Redesigning a minibinder against an Arthrobacter DUF7455 domain-containing protein

The target is a DUF7455 domain-containing protein from Arthrobacter.

Target sequence: MNTATETVTEAVISPRAALLNEHLKTQDAASPLNYTHDRCDRCGTAAAAKSWFTYSVGDIMLCGHHTLFHLDALLEQNPVSYWIEPEVLAPIKSVIVPKQDFTKGGDGLTDAS

Starting binder: QKFPISEEDIIQLVIIIAIIFGKDEDSRELIEKMIDRFIYKYVENSDDEEAFKAAKEYIKRLLKELKQ

Structure prediction before any mutation:
Amino acid sequence: MNTATETVTEAVISPRAALLNEHLKTQDAASPLNYTHDRCDRCGTAAAAKSWFTYSVGDIMLCGHHTLFHLDALLEQNPVSYWIEPEVLAPIKSVIVPKQDFTKGGDGLTDAS
Amino acid sequence: QKFPISEEDIIQLVIIIAIIFGKDEDSRELIEKMIDRFIYKYVENSDDEEAFKAAKEYIKRLLKELKQ
């Protein structure tokens, strides 16, 4: 039994979070999605796609909600490749979401280092 | 039956659809769109529209049996 609680300590990173952190290091920072035209295959036209999964049979695209909901099962099917908008992964504990340059509408002075 | 799509690809397609849609009865139109999109590339290799239709119906039947 762990020391005092069943909660995850800051020193422990789940296998899913570790996988996703490693993936985000190599994933293209520029989105391959056309958010105007690419729609969630589960929702239909209601939501823009925020992820893209490629399998040998073809591609699927999902909104943030359905990406999170099905993520483990989709990864288990061994996609050929996948791209996930990093902010979609923010609710997963211990995933480190990369900050995007100048996407916040700031003045940009801080990136001069 | 021989289809323009390999049996491995049919099985993967059925599994992906089952993951995404599960037991949702309201998604029939979306599922059909996904099936059409996925098998479009195999149509280019076959002028046999009847075989394509048979493959599509087989995929839909497998999905219905999985949702039981």
């Amino acid at each position: 039994m762990n020391t005092a609680t069943e909660t995850v300590t800051e020193a422990v990173i789940s296998p899913r979070a570790a996988l996703l952190n490693e993936h985000l290091k190599t994933q293209d920072a520029a989105s391959p999605l056309n958010y105007t035209h690419d729609r969630c295959d589960r929702c239909g036209t209601a939501a823009a796609a925020k992820s893209w999964f490629t399998y040998s049979v073809g591609d699927i695209m999902l909104c943030g909600h359905h990406t999170l909901f099905h993520l483990d099962a989709l990864l288990e099917q061994n996609p050929v490749s996948y791209w996930i908008e990093p902010e979609v992964l923010a609710p997963i504990k211990s995933v480190i979401v990369p900050k995007q340059d100048f996407t916040k509408g700031g003045d940009g002075l801080t990136d001069a280092s | 039956q021989k289809f323009p799509i390999s049996e491995e690809d049919i099985i993967q397609l059925v599994i992906i659809i089952a993951i995404i849609f599960g037991k949702d009865e309201d998604s029939r139109e979306l599922i059909e769109k996904m099936i059409d999109r996925f098998i479009y590339k195999y149509v280019e290799n076959s002028d046999d529209e009847e075989a394509f239709k048979a493959a599509k119906e087989y995929i839909k039947r497998l999905l219905k049996e999985l949702k039981q």

Every structure here, and every gain, loss or tie in binding, is computed rather than measured.

Round 1. What would you expect if the binder received the replacements I20F and F38V?

Result: Expect much weaker binding, with no reliable pose. In the starting design, the binder's I20 rests against target R42 and I60, and its F38 covers the target from V57 to I60. One side chain grows while the other shrinks, so either could spoil the fit. The starting design remains the running best.

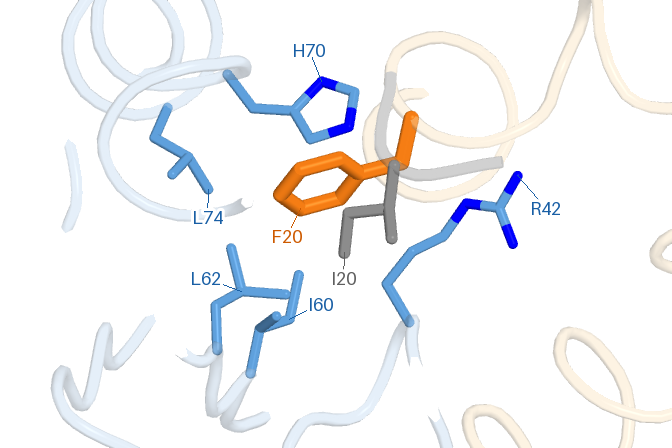
I20F beside target R42, I60 and H70, with the old side chain gray, the new one orange and target residues blue. The close-ups each come from a single predicted structure, whose polar contacts are dashed; some don't hold up in repeat predictions, and the text doesn't count them.

Round 2. Can the variant with Q12W and I20W out-bind the running best?

Result: No, it is predicted to fall far short, and cannot be placed with confidence. The binder's Q12 normally lies against target Y55 and V57 and hydrogen-bonds to target S56. Two bulky rings on this face of helix 1 may be more than the surface accommodates.

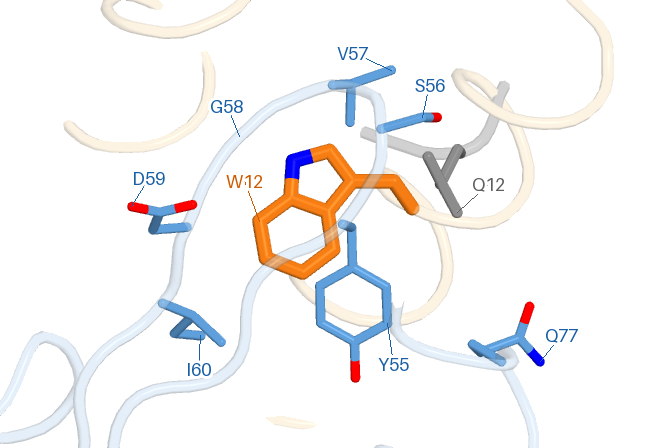
Q12W with target Y55, S56, V57 and Q77.

Round 3. Can I order F21M with L30E without worrying about losing binding?

Result: No, predicted binding drops. The binder's F21 leans on target R42 and its L30 on target G44, whereas the replacements only graze that loop. The hydrogen bond from binder S27 to target R42 also disappears, suggesting a looser hold on the arginine.

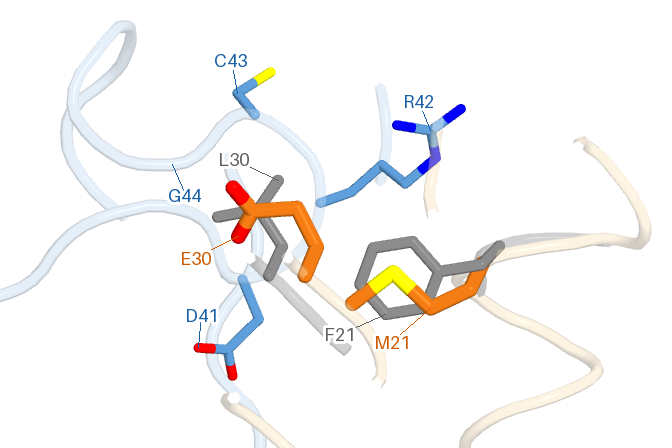
L30E and F21M with target D41, R42, C43 and G44.

Round 4. Would Q12E with F38I leave the binder binding any differently from the running best?

Result: Yes, far more weakly in the prediction. Binder E12 still meets target V57 but loses target Y55 and S56, and the pose shifts, bringing binder I38 against target D41. This round alone cannot say which replacement is responsible.

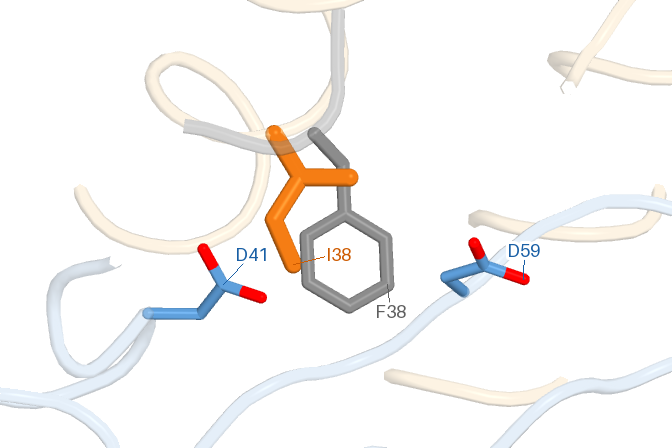
F38I with target D41 and D59, the old binder laid onto the new pose.

Round 5. In which direction do I20M and F21R shift affinity for the target?

Result: Downward; predicted affinity drops steeply. Binder M20 reaches target D41 and L62 but loses the backbone hydrogen bond to target H70, while binder R21 hardly meets target R42. Exchanging an aromatic ring for a positive charge beside that arginine may cause repulsion.

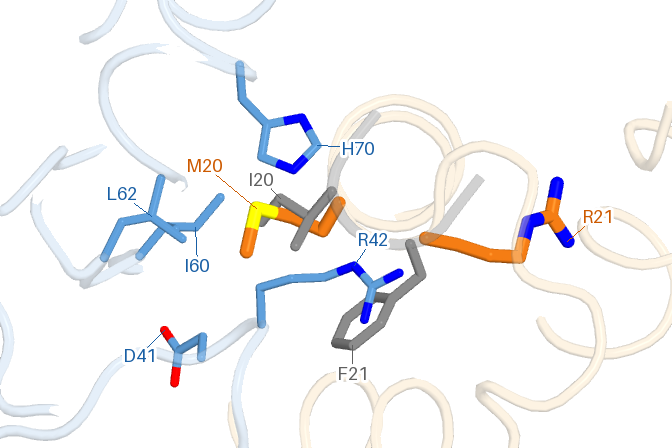
I20M and F21R with target D41, R42, I60, L62 and H70.

Round 6. If the binder carried F21W, would its binding get stronger?

Result: No, it is predicted to weaken instead. Tryptophan keeps the contact with target R42 and adds target D41, so the contacts do not explain the loss.

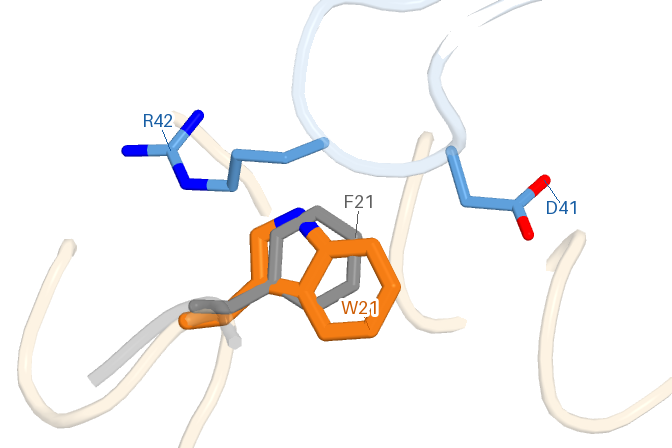
F21W with target D41 and R42.

Round 7. What would you expect if Y42W were applied to the binder?

Result: Expect roughly unchanged binding. The binder's Y42, in helix 2, only brushes target S56 and V57. Tryptophan gains a hydrogen bond to the backbone of target V57, but binder K41 loses its bond to the backbone of target S56. These changes may cancel, and the replacement is not kept.

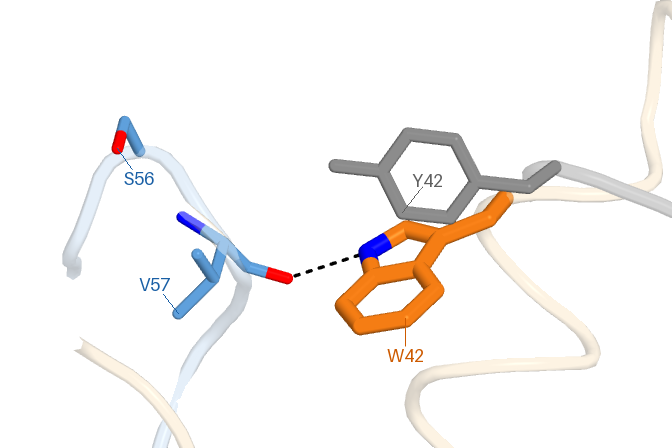
Y42W with target S56 and V57.

Round 8. Can the F21L variant out-bind the running best?

Result: No, its predicted binding falls short. Leucine still touches target R42, though binder D9 loses its hydrogen bond to target S56. Since tryptophan also does worse, the site may prefer a flat ring of phenylalanine's size against the arginine.

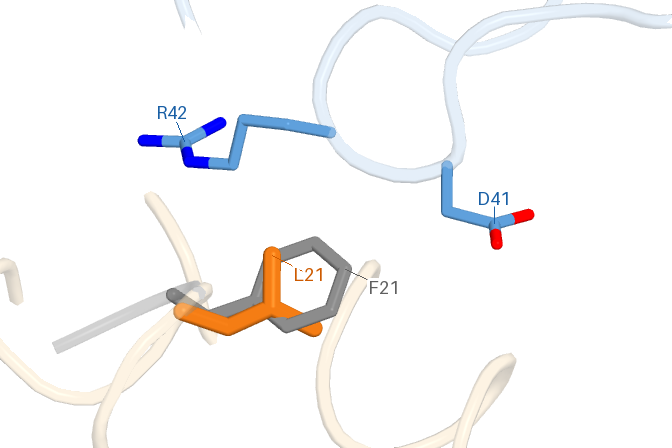
F21L with target D41 and R42.

Round 9. Can I order I19Y without worrying about losing binding?

Result: No, binding is expected to drop sharply. The binder's I19, in helix 1, nestles among H70, A73, L74 and Q77 on a helical stretch of the target. Tyrosine keeps the backbone hydrogen bond to target H70 but lies against target A73 alone. Its long, rigid ring probably fits where isoleucine sits less well.

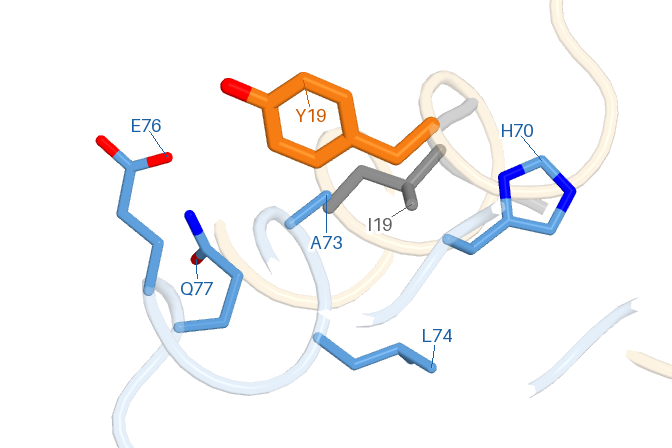
I19Y with target H70, A73, L74 and Q77.

Round 10. Would I19K with L30F make the binder bind any differently?

Result: Yes, much more weakly, as modelled. The binder shifts, its K19 retaining only target Q77 and its F30 meeting target R42 instead of G44. Hydrogen bonds from binder D9 and Q12 to target S56 vanish. A charge plausibly suits the nonpolar patch at target A73 and L74 poorly, though L30F may contribute.

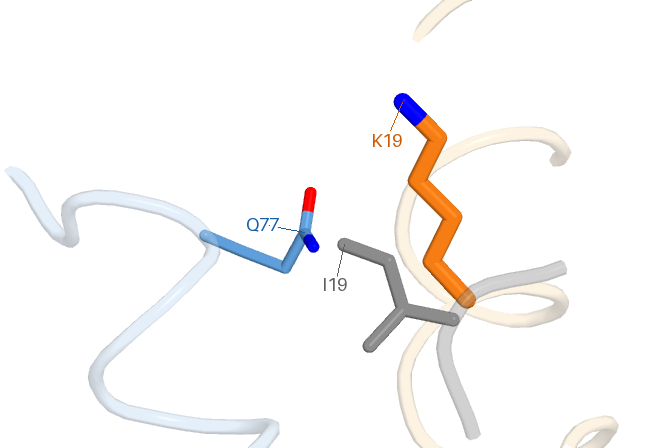
I19K with target Q77, the old binder laid onto the new pose.

Round 11. In which direction does M34K shift affinity?

Result: Neither direction; predicted affinity is about the same. The binder's M34, in helix 2, touches target D41 and I60. Lysine gives up the latter for a salt bridge to target D41 and a hydrogen bond to the backbone of target D59, which binder R37 stops bonding to. The trade looks even, and the running best stays.

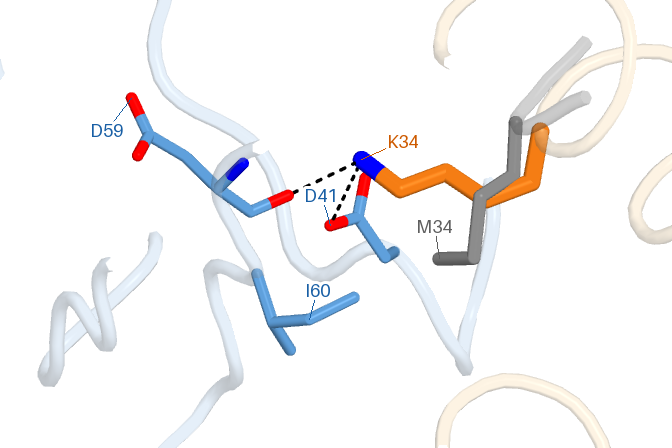
M34K with target D41, D59 and I60.

Round 12. If the binder carried D24L and F38H, would its binding get stronger?

Result: No, it is predicted to weaken greatly, and no dependable pose emerges. Leucine cannot reproduce the salt bridge from D24, in a binder loop, to target R42. Histidine is also more polar than the phenylalanine lying against target V57 and I60. Either change could matter.

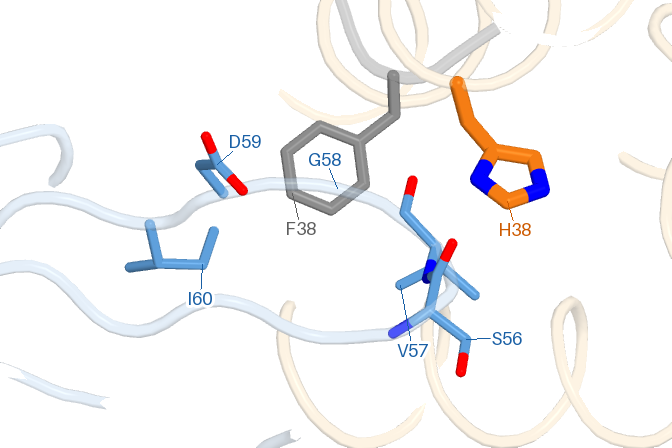
F38H with the target stretch from S56 to I60.

Round 13. What would you expect from I20K alone?

Result: Expect far weaker binding, with the binder's placement uncertain. Lysine probably pays to bury its charge near target I60, next to the positive target R42. This single replacement shows that binder position 20 is sensitive in its own right.

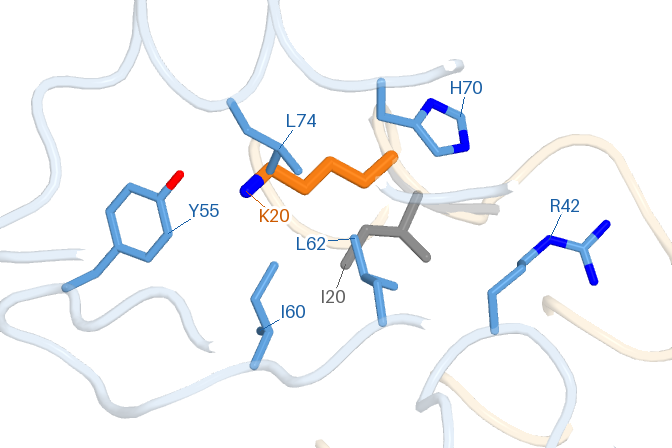
I20K with target R42, I60, L62 and H70, the variant laid onto the earlier design's pose.

Round 14. Can the variant with Q12W and K41Y out-bind the running best?

Result: No, it falls far short in the prediction, which yields no trustworthy pose. Binder Q12 and K41 both hydrogen-bond to target S56 and touch target V57. Large aromatic side chains may disrupt this polar arrangement.

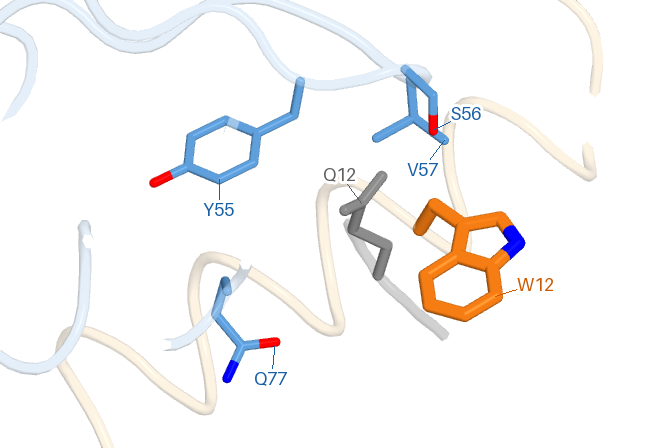
Q12W with target Y55, S56, V57 and Q77.

Round 15. Can I order Q12S with I16M without worrying about losing binding?

Result: No, computed binding drops heavily, and the pose is unresolved. Binder Q12 and I16 both meet target Y55, and I16 also meets target I60. Serine may be too short, or methionine too flexible, to preserve that fit.

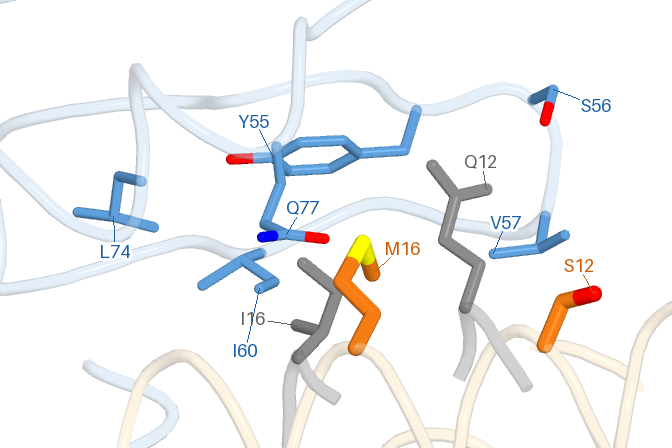
I16M and Q12S with target Y55, S56, V57 and I60.

Round 16. Would F38I alone leave the binder binding any differently?

Result: Yes, more strongly, as predicted, and this becomes the running best. Isoleucine touches only target V57, where phenylalanine spanned V57 to I60. Binder D9 now also rests against target S56, binder Q12 bonds to the backbone of target S56 and V57, and binder Y42 to that of target V57. The smaller side chain may let its neighbors settle against this segment. Round 4 differs from this design only by Q12E, which points to the glutamate for that loss.

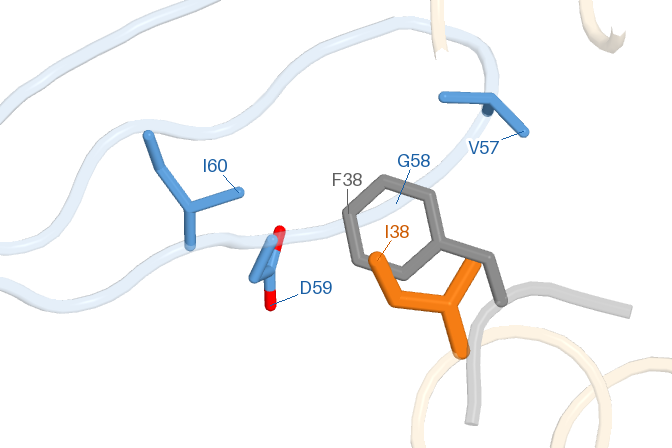
F38I with target V57, G58, D59 and I60.

Round 17. With F38I carried forward, in which direction do F21L and Y42E shift affinity?

Result: Downward; predicted affinity falls a long way. Binder L21 only skims target R42, and binder E42 has no lasting target contact, losing tyrosine's hydrogen bond to the backbone of target V57. F21L alone is unfavorable in round 8, and the lost bond may deepen the harm.

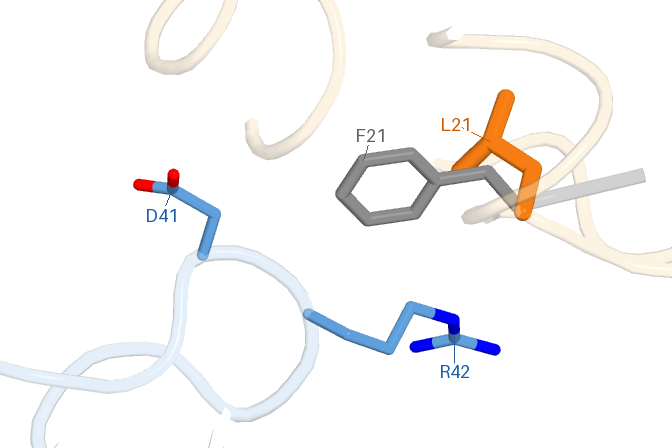
F21L with target D41 and R42.

Round 18. If the binder carried I5W and Y42F, would its binding get stronger?

Result: No, it is expected to weaken greatly. W5, in a binder loop, gains a firmer contact with target V57, but binder F42 lacks the hydroxyl to bond with that residue's backbone. Binder Q12 also loses its bonds to the backbone of target S56 and V57. The added packing seems a poor substitute, though neither replacement is isolated.

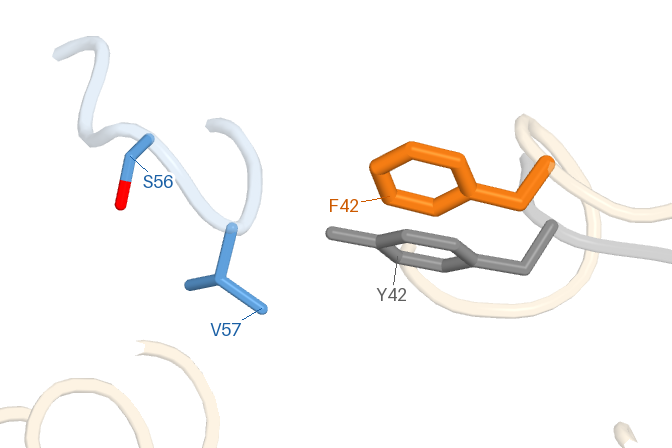
Y42F with target S56 and V57.

Round 19. What would you expect if D9Q and K60M were applied to the running best?

Result: Expect stronger binding, and both replacements are kept. Binder Q9 preserves aspartate's hydrogen bond to target S56 and adds one to its backbone, while binder I16 gains target L74 and Q77. Binder position 60, in helix 3, makes no persistent target contact before or after. The longer, neutral glutamine offers a plausible explanation, but the two effects cannot be separated.

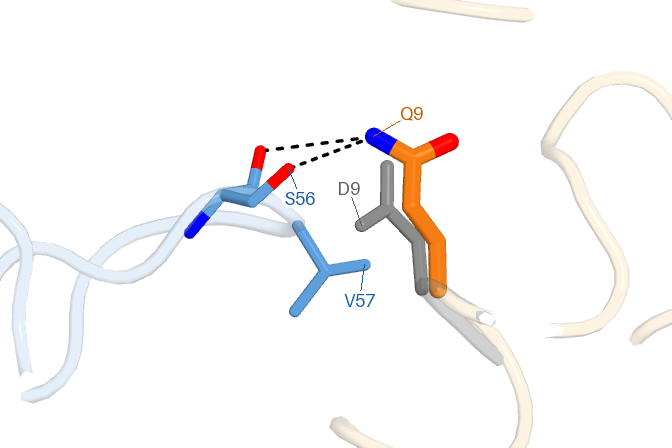
D9Q with target S56 and V57.

The best design overall carries D9Q, F38I and K60M, and is predicted to bind far better than the start, with a confidently modelled interface.

Final binder: QKFPISEEQIIQLVIIIAIIFGKDEDSRELIEKMIDRIIYKYVENSDDEEAFKAAKEYIMRLLKELKQ

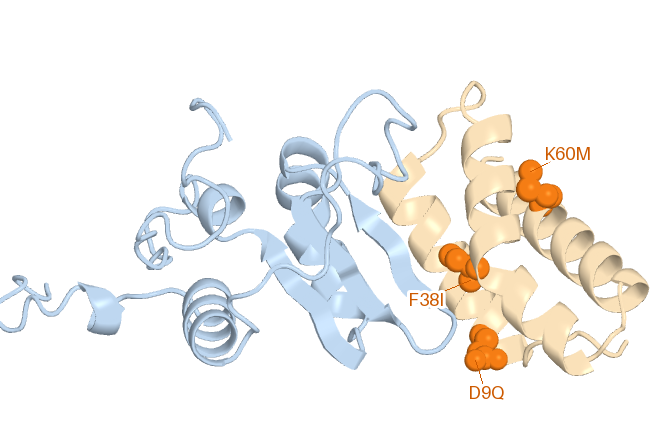
The whole final complex, with the target pale blue, the binder pale orange and the side chains changed by D9Q, F38I and K60M as orange spheres.

Against this target, the predictions favor branched nonpolar side chains along binder helix 1. I16 and I20 meet target I60 and its surroundings, while I19 fits among target H70, A73, L74 and Q77. On binder helix 2, isoleucine is preferred to phenylalanine at 38, beside target V57, and position 34 accepts methionine or lysine.

They also favor hydrogen-bonding partners for target S56 and V57, supplied by binder Q9, Q12 and Y42. Target R42 is held by the ring of binder F21, the charge of binder D24 and a hydrogen bond from binder S27, while binder R37 pairs with target D41.

On the binder, the predictions argue against tyrosine at 19, lysine at 20, glutamate at 12, and leucine or tryptophan at 21. Large rings at 12 or 20, lysine at 19, and phenylalanine or glutamate at 42 also look best avoided, though that evidence comes only from paired replacements.